# Fitting a minibinder to the surface of FliL

How does a small helical protein grip a surface where greasy side chains lie scattered among hydroxyls, amides and charges? It has to cover the nonpolar patches while giving polar groups either a partner or access to water. That is the problem posed by this site on the flagellar protein FliL from Paenibacillus larvae, faced here by a 94-residue minibinder. Every structure and binding effect described is computed, not measured.

Target sequence: MVKDVTTNLASPGTFVKVSFAFEMDSKKAKADLENLLDSRVKGTIIRTLSDMTAEQVQGSKGQDNLTKTLEKLINDQIKEGKVRQVSITDIVVQ

Starting binder sequence: MKLEDVVRWLKKFLNLIFDSKDDFVFVAISFLNKVIKVLKKKKKSSSKKEKKAIDKIIFLLKQYIKLLEAGDDNYLEEFRKLISEVEKIVKANN

Structure prediction before any mutation:
């Protein structure tokens, strides 16, 4: 399951589009995530990215922190199953 | 930073592609609040003339945010008007 998010970074003149891949362990977990993406998950992604520098979003440490934060958030919210992995598949800094 | 940077940032934001009005509104409010924060910081070291220009720009940005929060359907046209008004203030300050 793939989702693109566009937002600002810490500097107001810098924007990013991040492509996320969500690996779910079941169809039910995937359905639960789809319901969450347009509410809490997207908001968390945008707020987290908006506090990152371009260097942080392109670095492995910043990406790992972001994906692990999202994995925890999603697994705390879904009813059955879990997200097995959140990955960043593309980053466009503009 | 220079006040001309604000115009450049606003124009750059308008060129971003969003999937929906709700995405635009959410990210625009985040972005504009960061611009306001940078302007408030700039104001602390600014001349009296530039402080007045900054105050006018902040006022316009805050008014646009209120328009977005009210759900205005002309938000893209109003954003273009915002750019034009900020550009006039920046040029008059030069």
């Amino acid at each position: 399951m793939v989702k693109d998010v566009t937002t600002n970074l810490a500097s107001p003149g810098t924007f990013v589009k991040v492509s996320f891949a969500f690996e779910m362990d079941s169809k039910k977990a995937k359905a639960d995530l789809e319901n969450l993406l347009d509410s809490r998950v997207k908001g968390t992604i945008i707020r987290t990215l908006s506090d990152m520098t371009a260097e942080q979003v392109q670095g492995s440490k910043g990406q790992d922190n972001l994906t692990k934060t999202l994995e925890k958030l999603i697994n705390d919210q879904i009813k059955e199953g879990k997200v097995r992995q959140v990955s960043i598949t593309d980053i466009v800094v503009q | 930073m220079k006040l001309e940077d604000v115009v450049r940032w606003l124009k750059k934001f308008l060129n971003l592609i969003f999937d929906s009005k709700d995405d635009f509104v959410f990210v625009a409010i985040s972005f504009l609040n960061k611009v306001i924060k940078v302007l408030k910081k700039k104001k602390k070291s600014s001349s009296k003339k530039e402080k007045k220009a900054i105050d006018k720009i902040i006022f316009l940005l805050k008014q646009y945010i209120k328009l977005l929060e009210a759900g205005d359907d002309n938000y893209l046209e109003e954003f273009r008007k915002l750019i034009s008004e900020v550009e006039k203030i920046v040029k008059a300050n030069n």

The binder's first helix and the loop after it lie against the target's Thr6, Pro12, Gly13 and Phe15. Its second helix meets the target strand carrying Thr7 and Asn8 and the helical surface carrying Lys42, Ile46 and Ser50. All mutations are in the binder, and each candidate is built from, and compared with, the best design so far.

## The target's strands and proline loop

What happens with Trp9Val/Val27Asn, one mutation in each contacting helix? Computed binding goes down sharply. Originally, binder Trp9 covers the target's Pro12 and Gly13, and Val27 rests against target Thr7. The candidate cannot be placed reliably on FliL, so its contacts are unknown, though the loss of nonpolar surface is a plausible cause.

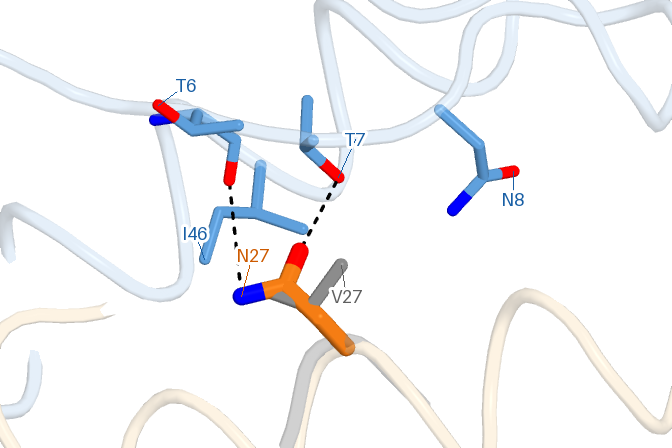
Val27Asn near target Thr7 and Asn8, with the old side chain in gray, the new one in orange and target residues in blue. The close-ups each come from a single predicted structure, whose polar contacts are dashed; a bond that most other predictions lack is treated as absent in the text.

How does Lys12Thr/Phe18Gln/Asp23Tyr/Phe31His fare? It scores below the start. Thr12 still touches target Phe15 but lacks lysine's hydrogen bonds to the backbone of target Gly13 and Gln94, and Gln18 lets go of target Thr6. Tyr23 trades a salt bridge with target Lys42 for a hydrogen bond to the Thr6 backbone, while His31 keeps the old ring's partners. Several of these losses could contribute.

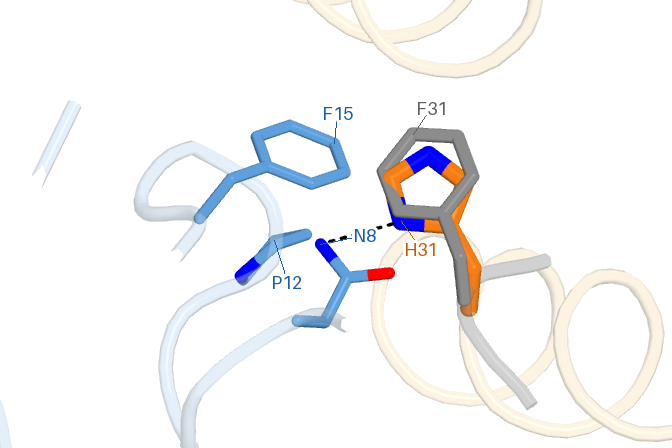
Phe31His beside the target's Asn8, Pro12 and Phe15.

## The target's helical face and nearby loop

Does Phe26Glu/Gln63Gly make a difference? Computed binding stays about level, and the candidate is not kept. Glu26, in the second helix, still leans on target Ile46 but no longer covers Gly43, and position 63 in the third helix has no lasting target contact either way. An aromatic ring at 26 appears dispensable.

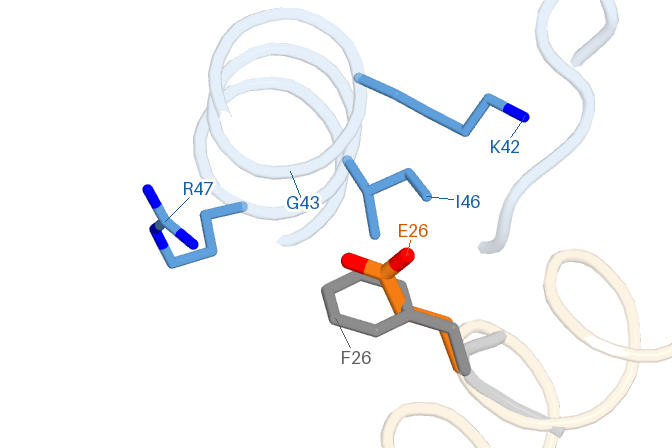
Phe26Glu with target Lys42, Gly43, Ile46 and Arg47.

What comes of Phe13Leu/Ile17Arg/Phe18Leu/Lys34Arg? Computed binding goes down. The leucines retain the phenylalanines' contacts with target Phe15 and Thr6, while Arg17 loses a glancing touch on Thr6. Arg34 preserves lysine's polar links to target Ser50 and Asp51, but its packing shifts from Asn8 and Ser50 toward Pro12. With so much retained, the contacts offer no clear explanation.

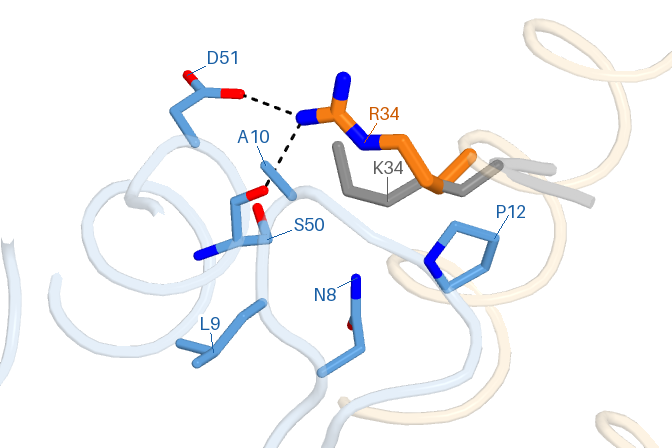
Lys34Arg among target Asn8, Ala10, Pro12, Ser50 and Asp51.

Where does Trp9Phe/Lys34His land? It scores about even with the start, which stays in place. Phe9 covers target Pro12 and Gly13 as tryptophan does. His34 keeps the hydrogen bond to the target's Ser50 backbone but gives up the salt bridge with Asp51. This suggests that a smaller ring can serve at 9 and that this salt bridge is not essential.

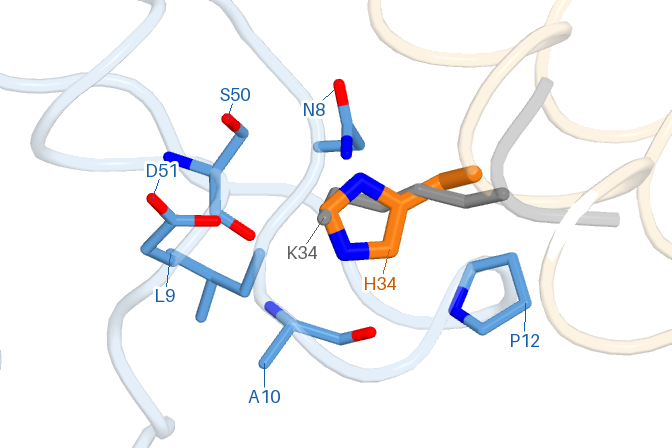
Lys34His near target Ala10, Ser50 and Asp51.

What about Leu16Ala/Asp23Asn/Lys34Leu/Val38Tyr? This candidate scores below the start. Ala16 no longer reaches target Thr6, and Asn23 replaces the salt bridge to target Lys42 with a hydrogen bond. Leu34 and Tyr38 both lie against the target's proline loop, but a leucine side chain cannot hydrogen-bond to the Ser50 backbone. The new packing apparently fails to repay the losses.

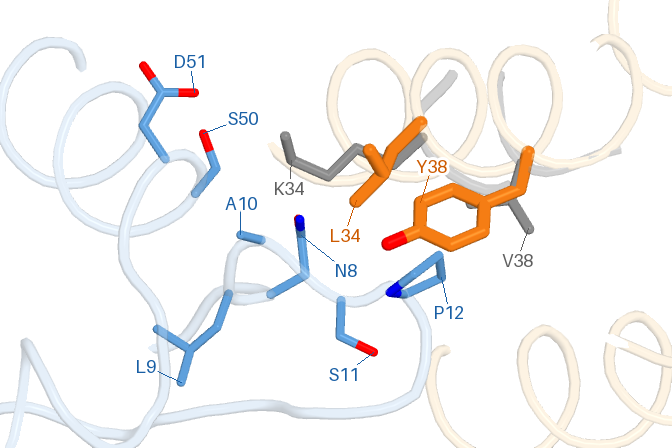
Lys34Leu/Val38Tyr with target Ala10, Ser11, Pro12 and Ser50.

## Around the target's Phe15, Ile46 and Ser50

How does the interface respond to Phe13Lys/Ile17Pro/Val38Ala/Phe59Lys? Computed binding goes down. Lys13 still meets target Phe15, but brings a charge to a nonpolar contact. In the binder's loop, neither Pro17 nor Phe18 holds target Thr6, and Ala38 only grazes target Pro12. Position 59 has no steady contact with FliL, so any effect there may act through the binder's fold.

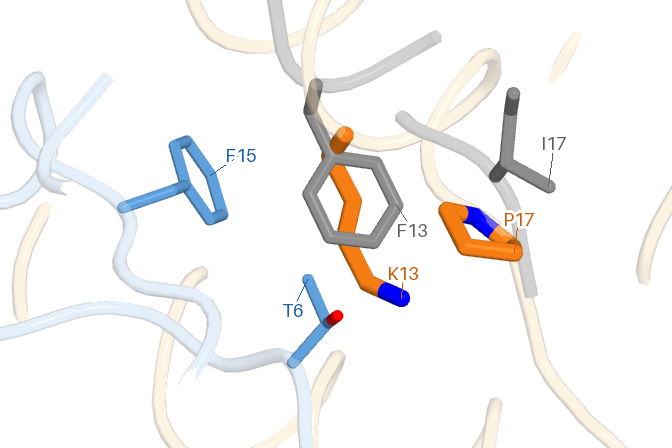
Phe13Lys/Ile17Pro beside target Thr6 and Phe15.

What does Phe13Trp/Lys34Asn do? It scores far below the start, and no dependable bound arrangement emerges. Binder Phe13 originally sits against target Phe15, where tryptophan may be too bulky. Lys34 reaches the target's Ser50 backbone, for which asparagine may be too short. Neither idea can be checked against new contacts.

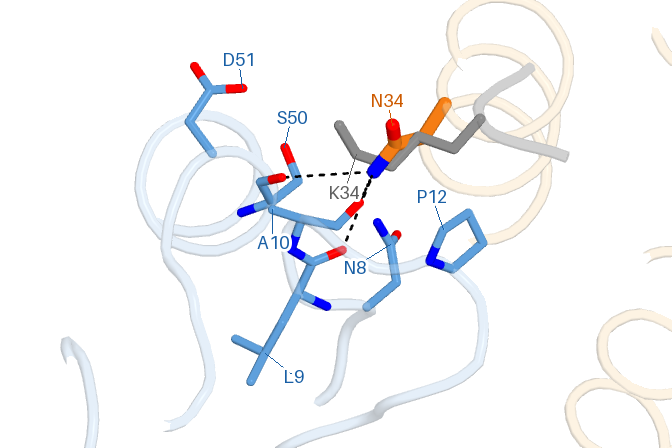
Lys34Asn with the target's Asn8, Ala10, Ser50 and Asp51.

Does Phe13Leu/Phe26Ile shift the balance? Computed binding is essentially unchanged, so the start remains the best design so far. Leu13 maintains the contact with target Phe15, and Ile26 keeps target Ile46 while losing Gly43. In this pairing, aliphatic side chains seem able to stand in for both rings.

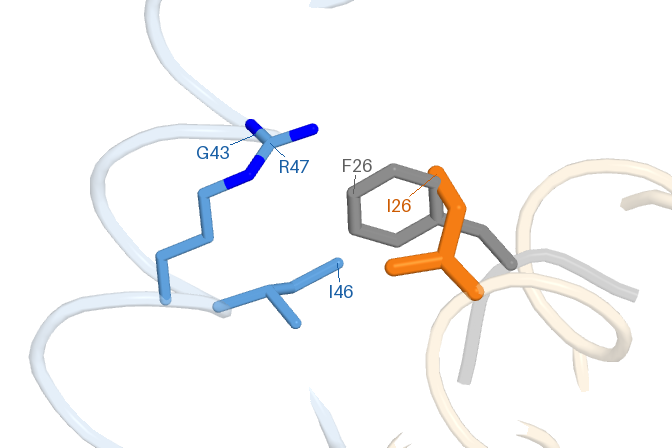
Phe26Ile near target Gly43, Ile46 and Arg47.

And what of Phe26Val/Val38Ala, both in the second helix? It scores above the start and becomes the best design so far. Val26 keeps target Ile46 but not Gly43, and Ala38 nearly withdraws from target Pro12. Binder Lys34 gains hydrogen bonds to the target's Leu9 backbone and Ser50 side chain while losing its Asp51 salt bridge, and binder Ser30 loses its bond to target Asn8. Smaller side chains may let the helix settle differently, though neither mutation can be credited alone.

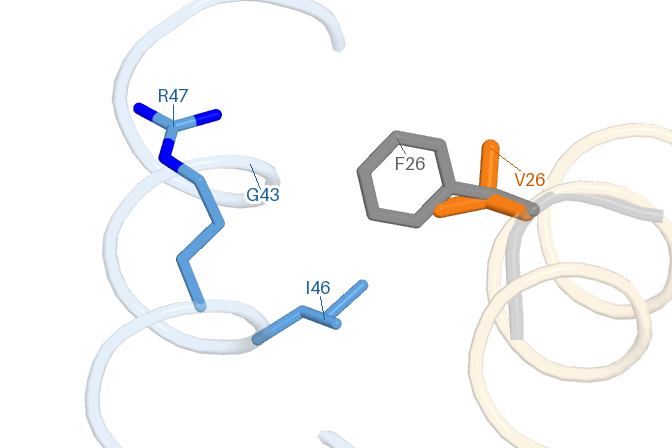
Phe26Val with target Gly43, Ile46 and Arg47.

## The binder's loop and flanking helices

With Val26 and Ala38 carried forward, how does Leu16Lys/Val27Ile perform? Computed binding goes down steeply. Lys16 keeps target Phe15 and adds a hydrogen bond to Gln94, but both it and binder Phe18 lose target Thr6. Ile27 touches target Ile46 as well as Thr7, while binder Lys34 loses its bond to the Ser50 side chain. The added contacts seem to come at the expense of more useful ones.

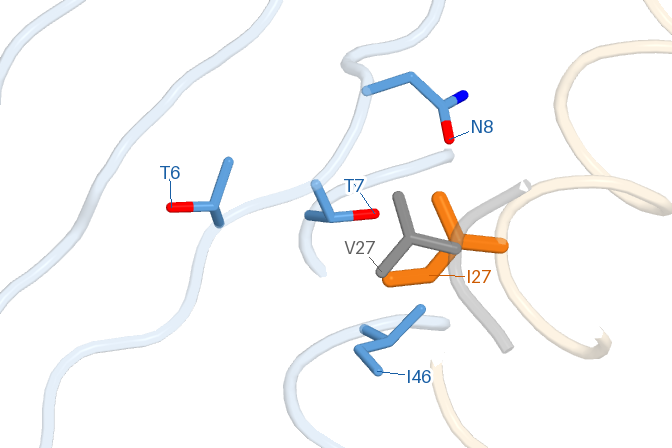
Val27Ile among target Thr6, Thr7, Asn8 and Ile46.

What follows from Trp9Gly/Asp19Ala/Phe31Tyr/Ala38Arg? The candidate scores far below the best design so far, and its position on FliL is too uncertain to read. Glycine removes the ring that covers target Pro12 and Gly13 and may loosen the first helix. Tyr31 adds a hydroxyl near target Asn8 and Phe15, and Arg38 adds bulk near Pro12, so blame cannot be assigned.

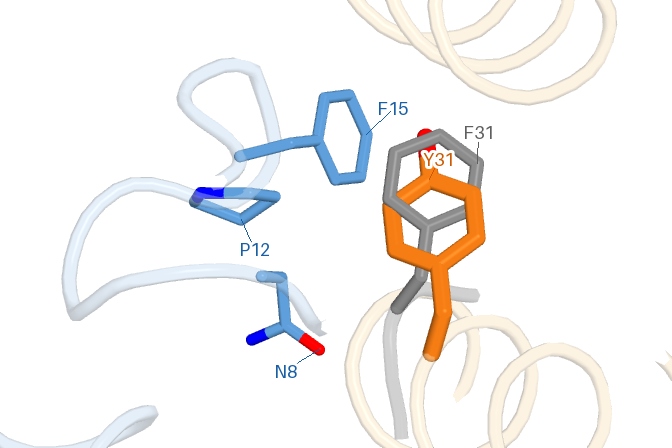
Phe31Tyr near target Asn8, Pro12 and Phe15.

Which way does Lys12Leu/Phe31Met move the prediction? Computed binding goes down a long way. Met31 retains contact with target Asn8 and Phe15. Leu12 also touches Phe15, but cannot make lysine's hydrogen bonds to the backbone of target Gly13 and Gln94. Threonine at 12 loses those same bonds, which suggests they matter, although both candidates also replace binder Phe31.

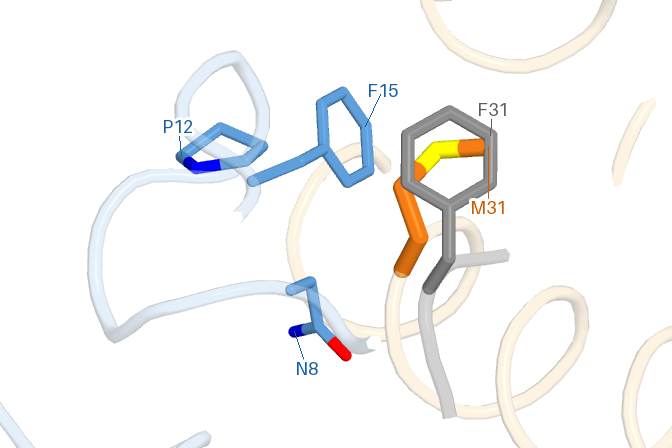
Phe31Met beside target Asn8, Pro12 and Phe15.

How does Phe13Asn/Ile17Ala/Asp23Gly/Lys34Arg compare? It scores far below the best design so far and yields no trustworthy complex. The mutations remove the ring facing target Phe15 and the charge paired with target Lys42, and alter the side chain bonded to target Leu9 and Ser50. Glycine may also destabilize the second helix.

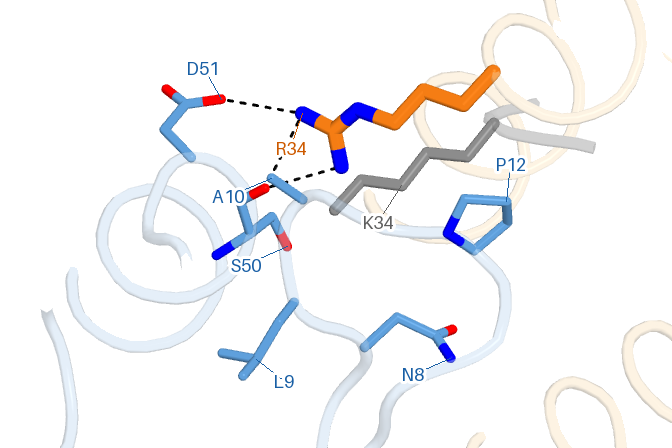
Lys34Arg with target Leu9, Ala10, Ser50 and Asp51.

What is the effect of Asp23Tyr/Lys34Met? Computed binding goes down heavily. Tyr23 lies against target Lys42 and Ile46 and bonds to the Thr6 backbone, but the salt bridge is gone. Met34 spreads along the target loop from Leu9 to Pro12 without lysine's hydrogen bonds. Methionine resembles lysine in shape but lacks its charged tip, and extra packing seems a poor substitute for the polar links lost here.

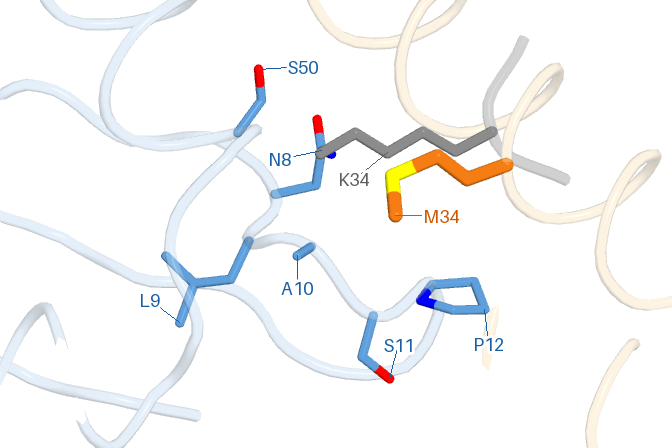
Lys34Met near target Leu9, Ala10, Ser11, Pro12 and Ser50.

Where does Phe13Leu/Leu16Ile stand? It scores below the best design so far. Both new side chains touch target Phe15, but Ile16 loses target Thr6, and binder Lys34 loses its bonds to the target's Leu9 backbone and Ser50 side chain. Since Leu13 is tolerated in an earlier pairing, suspicion falls on isoleucine's branching close to the backbone, though that mutation is not isolated.

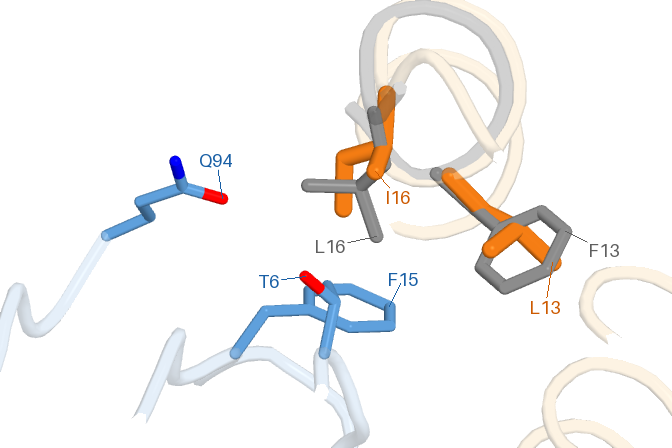
Phe13Leu/Leu16Ile with target Thr6, Phe15 and Gln94.

## Along the binder's second helix

What does Ser30Asp/Lys56Thr bring? Computed binding goes up, and both mutations are carried forward. Ser30 only brushes target Ser50, whereas Asp30 forms a hydrogen bond with it, a natural pairing of carboxylate and hydroxyl. Position 56 in the third helix has no lasting contact with FliL. The new bond is the likelier explanation, but an indirect contribution from Thr56 remains possible.

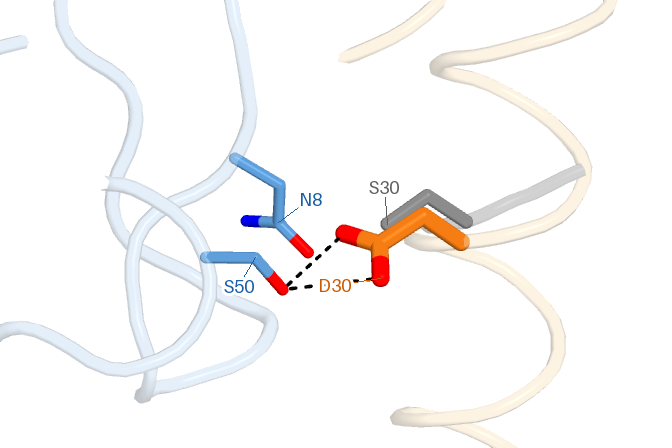
Ser30Asp beside target Asn8 and Ser50.

How does Asp22Glu/Val26Arg/Ser45Thr/Lys62Arg turn out? It scores above the best design so far and replaces it. Arg26 rests on target Ile46 as valine does, presumably using its hydrocarbon stem, while the other mutated positions make no steady target contact. Binder Asp30 and the backbone of Val27 gain hydrogen bonds to target Asn8, as binder Phe31 leaves Asn8 and Pro12. Those bonds may explain the gain, but no single mutation can claim it.

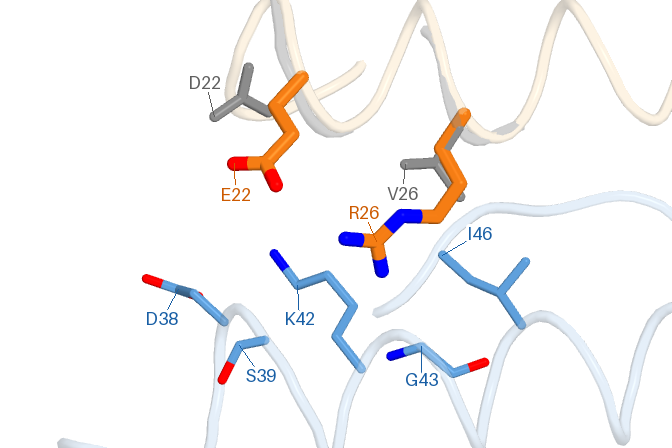
Asp22Glu/Val26Arg with target Asp38, Ser39, Lys42, Gly43 and Ile46.

## The whole interface

That candidate is the best design overall, scoring far above the start with a confidently predicted interface. It differs from the start by Asp22Glu/Phe26Arg/Ser30Asp/Val38Ala/Ser45Thr/Lys56Thr/Lys62Arg.

Final binder sequence: MKLEDVVRWLKKFLNLIFDSKEDFVRVAIDFLNKVIKALKKKKKTSSKKEKKAIDTIIFLLRQYIKLLEAGDDNYLEEFRKLISEVEKIVKANN

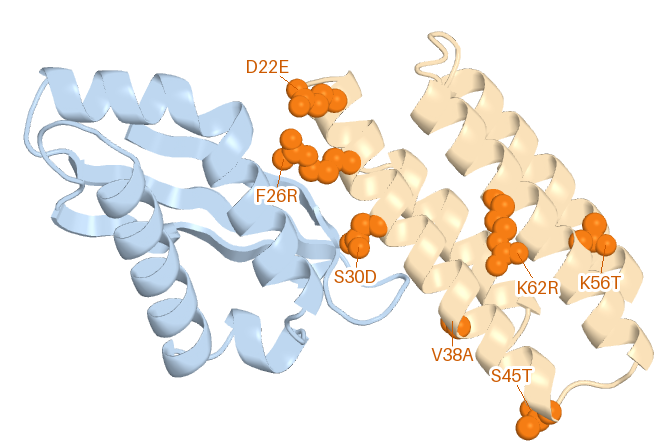
The final complex, with the target in pale blue, the binder in pale orange and side chains that differ from the start as orange spheres.

The predictions favor a binder that keeps nonpolar cover over the target's strands and proline loop. That means an aromatic ring at binder position 9 over target Pro12 and Gly13, phenylalanine or possibly leucine at 13 against target Phe15, and Leu16 and Phe18 on target Thr6. Binder Val27 and Phe31 are also worth retaining, since every candidate that replaces them scores lower, though always with other mutations present.

Around that cover, the predictions favor well-placed polar groups: binder Lys12 reaching the backbone of target Gly13 and Gln94, Asp23 paired with target Lys42, and Asp30 bonding to target Asn8 and Ser50. Position 34 suits a donor to the target's Ser50 backbone, with lysine retained and histidine tolerated, although the arginine candidates fare worse. Position 26 accepts varied side chains that reach target Ile46, and 38 can be small.

The changes to avoid, on this computed evidence, are stripping the ring from position 9, pulling the binder's loop off target Thr6, and exchanging the polar tips at 12, 23 and 34 for hydrophobic packing.